The target is an acyl carrier protein from Actinomycetes.

Target sequence: MTSPATTGPAYAAVLAEVTDALHTVLDDLELDDTPITPDTRFVEDLDLESIDLVTLTAELGGRYGDRVDFPAWFASLELSDIIGLTVGQLVQYIAGCLR

Starting nanobody, numbered sequentially along the chain: EVQLLESGGGLVQPGGSLRLSCAASGFTSSKRFMSWVRQAPGKGPEWVSGISGDGTIIYYADSVQGRFTISRDNSKNTLYLQMNSLRAEDTAVYYCARTFNLGDLFGYPGFYELSRGQGTLVTVSS

Here is the predicted structure of the unmutated complex.
Amino acid sequence: MTSPATTGPAYAAVLAEVTDALHTVLDDLELDDTPITPDTRFVEDLDLESIDLVTLTAELGGRYGDRVDFPAWFASLELSDIIGLTVGQLVQYIAGCLR
Amino acid sequence: EVQLLESGGGLVQPGGSLRLSCAASGFTSSKRFMSWVRQAPGKGPEWVSGISGDGTIIYYADSVQGRFTISRDNSKNTLYLQMNSLRAEDTAVYYCARTFNLGDLFGYPGFYELSRGQGTLVTVSS
């Protein structure tokens, strides 16, 4: 039985998609040479504003359709969880929604 | 490394004016929602004013509305607070802060403080 994992084909595909969406919605100068990894934190490492998170998840919502519900997900999180949110956590949420 | 350096505080008489500055570095300041927070002696911190990265969205606490003006100059990475008609109750240490605006995510006003500078003291006394 294959458990959901933080590495694997589905995870890797979603990670690539999230990374692409970040590059689509952010200025290239702000992402310069910064590596995007599962441990990268949106607010603390990438210095994103709340509107950037809204824009990113709107972009991803367009790519994944009604299989994801980012407003509901954010409403379920504590504020400190949002401030500490990592790329890997977003990928894990999306991958979970796609099963 | 994030650095926030406030300046411009001092002693001023009631009715007077002061302009505070905050030099910012170590982050993309032109994108970041920034705030002024103050703490009066013996009191808890009080949020004073905030401004969006491009300067188009501005908020003031009721206690300073109409007397204080927040602004920024992104070419200098500097945040300002022009304080007019100063009162004794404005006496406080004033901090420049990087803040996360909660309104875009939750639809209600609120700010989460990410970091702040060391502060600059404003004393309003006759």

All structures and binding outcomes described here are computed predictions, not measurements.

## K31L and Y112F

Binder Lys31, in CDR1, forms salt bridges with target Glu30 and Asp52, while Tyr112, in CDR3, rests against target Leu79 and Ile83. In silico, K31L with Y112F should lower affinity, so the starting design remains the template, the best design so far. Phe112 keeps both contacts, but Leu31 cannot pair with acids, which probably explains the loss.

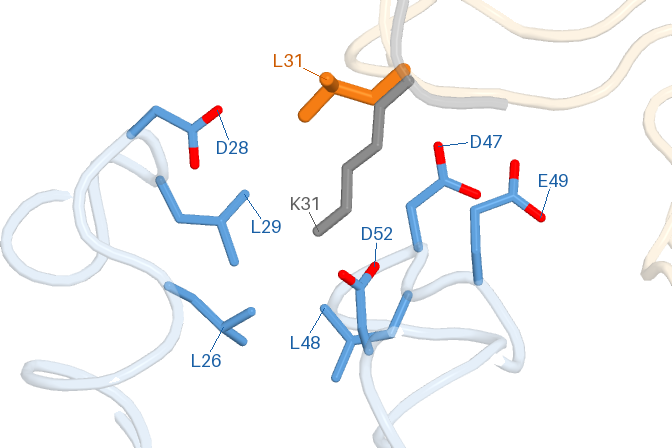
K31L near target Leu29, Glu49 and Asp52, with the old side chain gray, the new one orange and target residues blue. The close-ups each come from a single predicted structure, whose polar contacts are dashed; the discussion ignores those that don't recur across predictions.

## L102R and F106Q

In CDR3, Leu102 touches target Leu79, and Phe106 touches target Ile82. The predicted result of L102R with F106Q is a gain, and this mutant becomes the template. Both contacts persist, Gln106 adds hydrogen bonds to the backbone of target Phe74 and Leu77, and binder Phe100 and Leu105 pack more widely, although Lys31 loses target Glu30. An amide can satisfy backbone groups that a phenyl ring cannot, a plausible source of the gain.

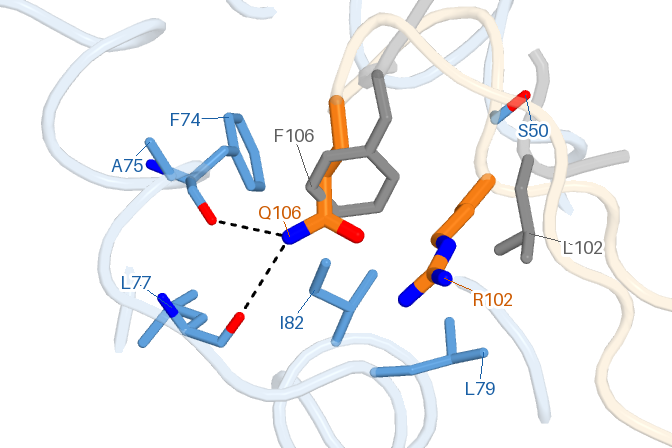
F106Q and L102R beside target Phe74, Leu77, Leu79 and Ile82.

## G103T and D104E

Binder Gly103 makes no lasting contact, while Asp104 lies against target Ser50 and Ile51 and hydrogen-bonds to the serine. The mutant carrying G103T and D104E is predicted to be the stronger binder and becomes the template. Thr103 gains no steady partner, and Glu104 keeps the packing without the hydrogen bond, so the contacts do not explain the improvement.

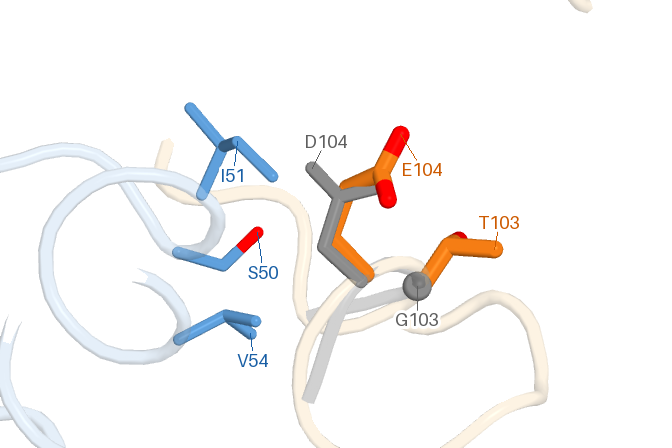
D104E and G103T near target Ser50, Ile51 and Val54.

## K31R and N101D

Binder Lys31 now only grazes target Glu49, and Asn101 makes a backbone hydrogen bond with target Ser50. In the model, K31R with N101D seems to leave affinity intact, and the template stays. Arg31 reaches target Leu29 and pairs with Asp52, while Asp101 loses the hydrogen bond, so the effects may cancel.

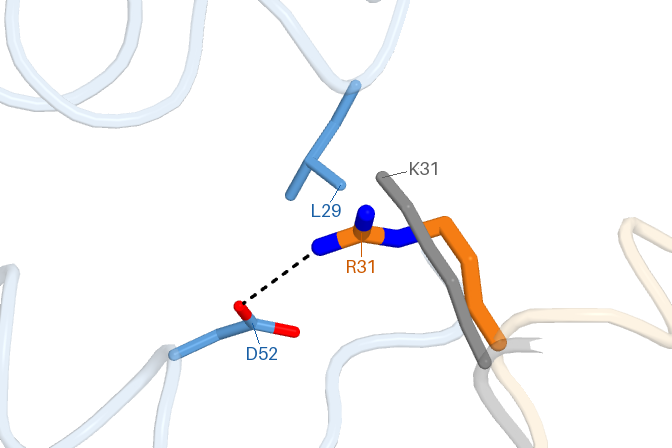
K31R with target Leu29 and Asp52.

## F33Y and L114F

Binder Phe33 makes a backbone hydrogen bond with target Glu49, and Leu114 sits on target Val43 and Ile83. Introduced together, F33Y and L114F are a predicted setback. Both new residues keep these contacts, but binder Arg98 loses its salt bridge to target Asp47. The added bulk may disturb neighboring interactions.

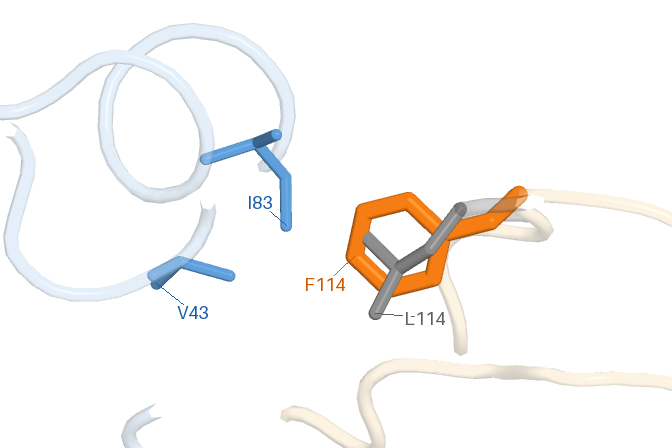
L114F against target Val43 and Ile83.

## R102L and Q106F

Binder Arg102 touches target Leu79, while Gln106 bonds to the backbone of target Phe74 and Leu77. In silico, reverting them through R102L and Q106F should lower affinity sharply. The backbone bonds vanish, and binder Phe100 loses target Leu79 and Ile82. The restored residues still pack, suggesting that nonpolar contact alone serves this site poorly.

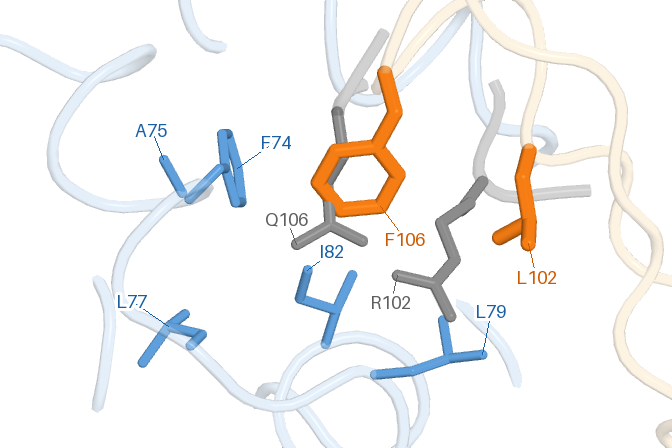
Q106F and R102L beside target Phe74, Leu77, Leu79 and Ile82.

## F27W and F111Y

Phe27 in CDR1 brushes target Asp47, and Phe111 in CDR3 brushes target Leu79. The computed result for F27W with F111Y is a loss. Neither larger ring gains a contact, and binder Arg32 loses its hydrogen bond to the target's Asp47 backbone and its salt bridge to Glu49. The cost may therefore be indirect.

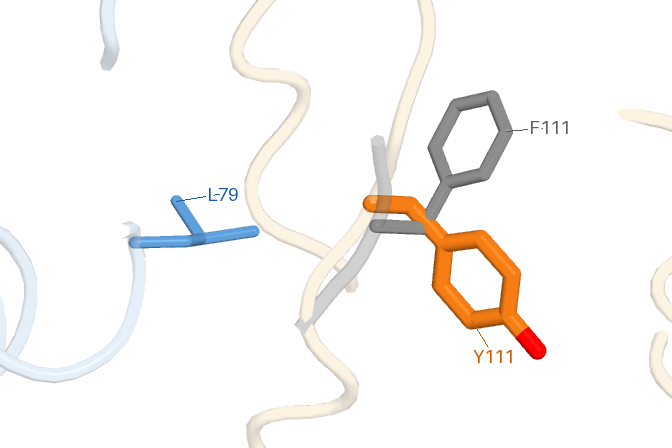
F111Y near target Leu79.

## N101P and Q106F

Binder Asn101 hydrogen-bonds with target Ser50, and Gln106 with target Phe74 and Leu77. Built from the template, the N101P and Q106F mutant is predicted to be much the weaker binder. It cannot be placed reliably on the target. Proline may distort CDR3 just as phenylalanine removes the anchoring amide.

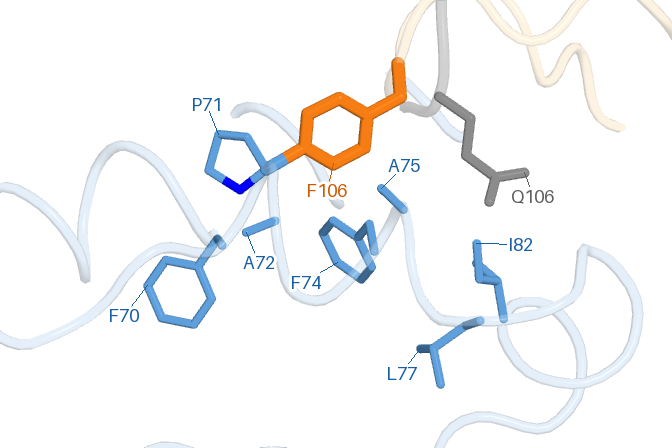
Q106F with target Pro71, Phe74, Leu77 and Ile82.

## R102E and E104L

Binder Arg102 lies on target Leu79, and Glu104 on target Ser50 and Ile51. R102E with E104L seems to diminish modelled affinity greatly. Glu102 still touches Leu79, while Leu104 keeps only Ile51. So small a change in contacts explains little, but reversing a positive charge near an acidic target may be costly.

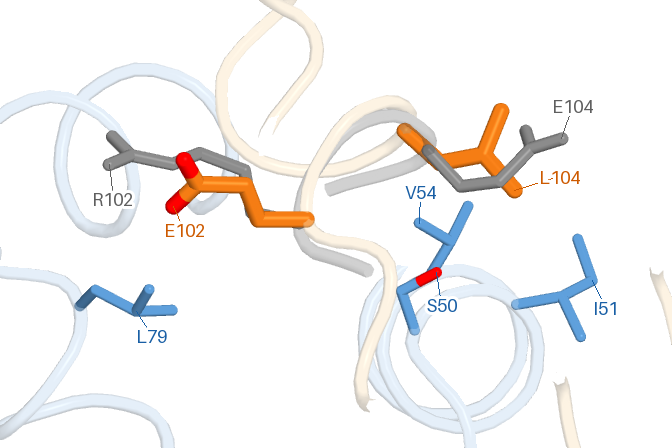
E104L and R102E near target Ser50, Ile51 and Leu79.

## R32H and L114V

Arg32 in CDR1 forms salt bridges with target Asp47 and Glu49 and bonds to the backbone of Asp47 and Leu48. Binder Leu114 covers target Val43 and Ile83. In this template, R32H with L114V is a large predicted setback. His32 hydrogen-bonds to Glu49 but forms no salt bridge, and Val114 scarcely reaches Val43. Both side chains are probably too short, and histidine is also mostly uncharged.

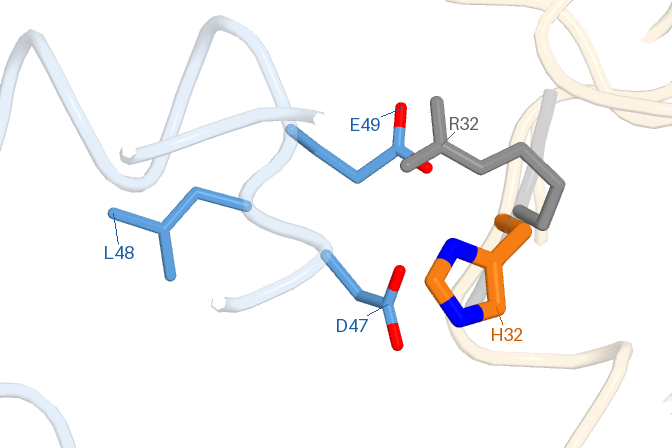
R32H beside target Asp47, Leu48 and Glu49.

## R98Y and R102W

Binder Arg98 pairs with target Asp47, and Arg102 contacts target Leu79. In silico, R98Y with R102W should weaken binding substantially. Tyr98 finds no stable partner, and although Trp102 retains Leu79, binder Gln106 loses its bonds to the target backbone. Losing polar anchors at separate sites is the likely cause.

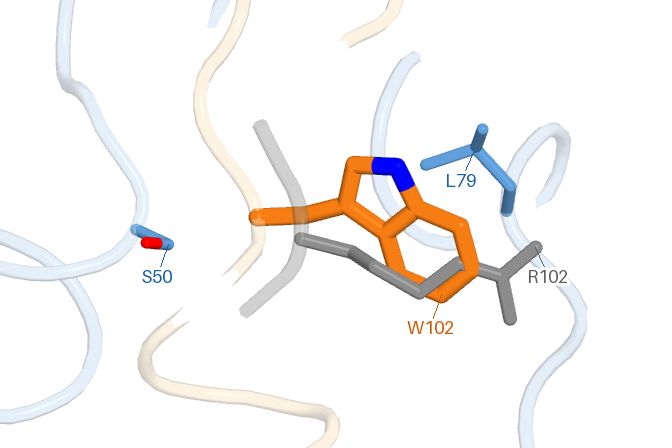
R102W near target Ser50 and Leu79.

## R32I and E104L

Binder Arg32 grips the target's Asp47 to Glu49 loop, and Glu104 meets target Ser50 and Ile51. The prediction for R32I with E104L is a heavy loss. Ile32 merely skims Glu49, and Leu104 touches only Ile51. Binder Arg98 gains a salt bridge to Glu49, apparently too little to replace the Arg32 network.

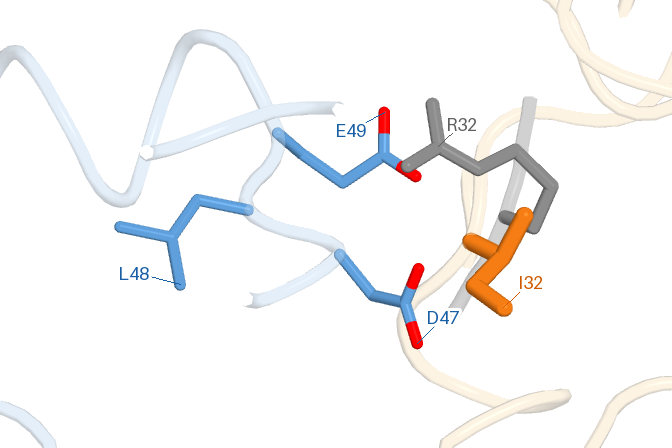
R32I beside target Asp47, Leu48 and Glu49.

## Q106M and Y112N

Binder Gln106 bonds to the target backbone and touches Ile82, while binder Tyr112 covers target Leu79 and Ile83. The Q106M and Y112N mutant is expected to bind far more weakly than the template. Asn112 keeps its neighbors, but Met106 disengages. Methionine approximates glutamine in size, which suggests that the amide matters, though losing the tyrosine ring may also contribute.

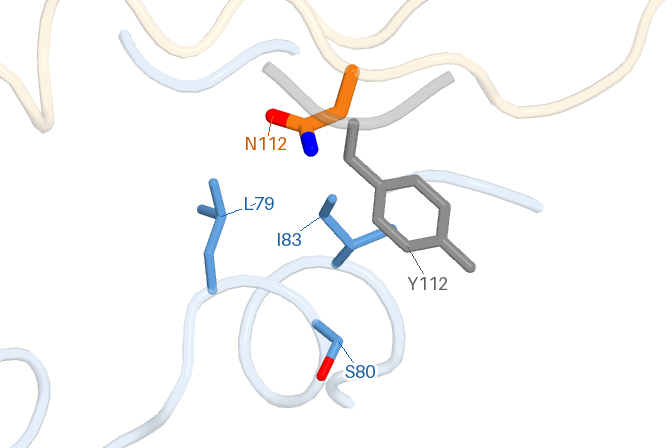
Y112N against target Leu79, Ser80 and Ile83.

## N101D and F111V

Binder Asn101 has a backbone hydrogen bond with target Ser50, and Phe111 hardly meets target Leu79. N101D with F111V seems to enhance predicted affinity, and this mutant becomes the template. Both positions keep their contacts, while binder Lys31 gains target Leu29 and Glu104 loses target Ile51. These shifts offer no clear explanation. N101D earlier brought no gain alongside K31R, but neither replacement is tested alone.

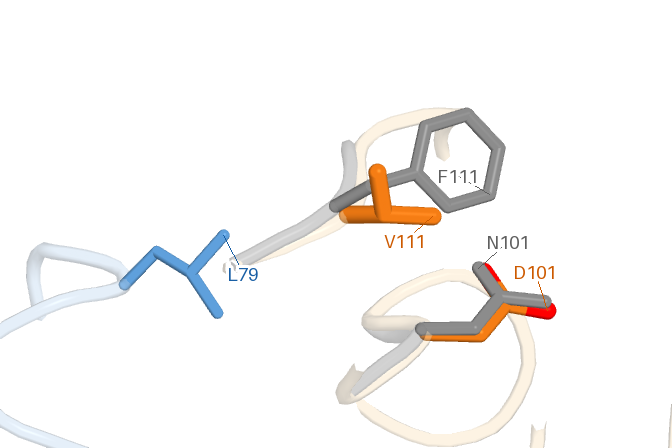
N101D and F111V with target Leu79.

## R32S and L105H

Binder Arg32 holds the target's acidic loop, and Leu105 nestles among target Ser50, Leu53, Val54, Phe74 and Ile82. Introduced together, R32S and L105H are a severe predicted setback. No trustworthy bound arrangement emerges. Serine presumably cannot reach the acids, and polar histidine probably suits the largely hydrophobic pocket poorly.

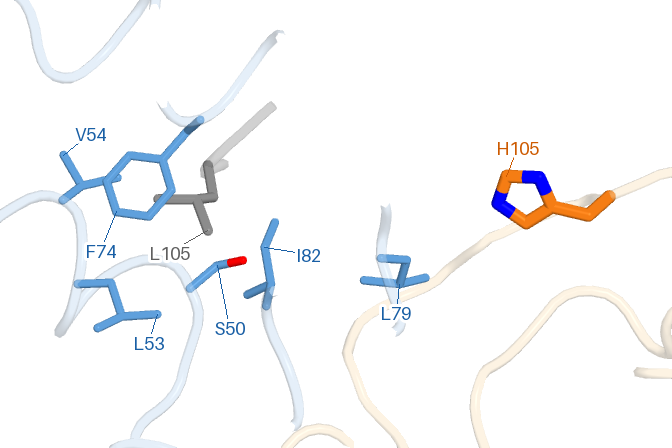
L105H, laid onto the template's pose, among target Leu53, Val54, Phe74 and Ile82.

## E104L and Q106F

Binder Glu104 rests on target Ser50, and Gln106 bonds to target Phe74 and Leu77. In silico, E104L with Q106F should lower affinity. Leu104 makes only glancing contacts, and Phe106 settles against target Pro71 and Phe74. Binder Arg102 takes over the backbone bonds, which may explain why this loss is milder than those of the other Q106F mutants.

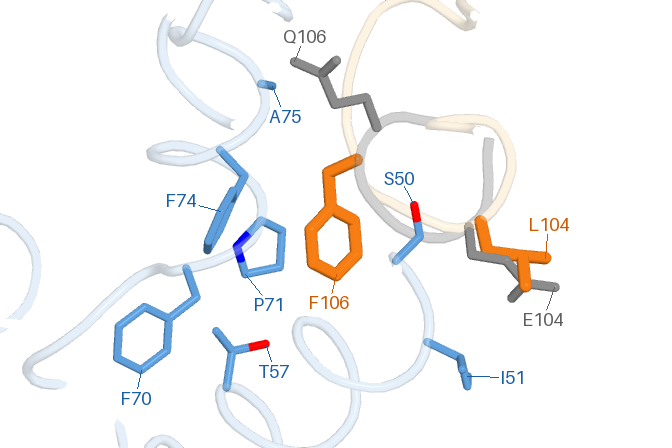
Q106F and E104L near target Ser50, Ile51, Pro71 and Phe74.

## What the predictions favor

The best design carries N101D, L102R, G103T, D104E, F106Q and F111V. It is predicted to bind far better than the start, through a confidently modelled interface.

Final sequence: EVQLLESGGGLVQPGGSLRLSCAASGFTSSKRFMSWVRQAPGKGPEWVSGISGDGTIIYYADSVQGRFTISRDNSKNTLYLQMNSLRAEDTAVYYCARTFDRTELQGYPGVYELSRGQGTLVTVSS

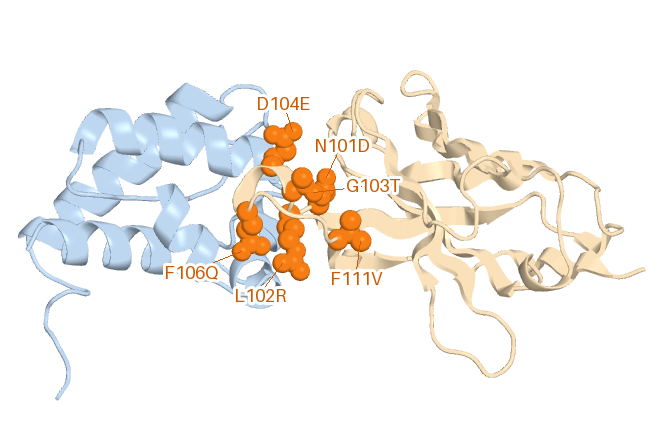
The final complex, with the target pale blue, the binder pale orange and side chains that differ from the start as orange spheres.

The predictions favor a hydrophobic center flanked by polar anchors. Binder Phe100 and Leu105, supported by Tyr112 and Leu114, cover the helical surface formed by target Val43, Leu53, Val54, Phe74, Leu79, Ile82 and Ile83. Arginines at binder positions 32 and 98 engage the target's acidic Asp47 to Glu49 loop, and glutamine at 106 bonds to the backbone of target Phe74 and Leu77. Arginine at binder position 102 and glutamate at 104 are also favored, while the peripheral position 111 accepts a small side chain.

Mutants fare worse when they remove these arginines, make positions 104 or 106 hydrophobic, put histidine at 105, resize Leu114 or enlarge the peripheral aromatic rings. Because every replacement comes paired with another, each of these individual preferences remains an inference.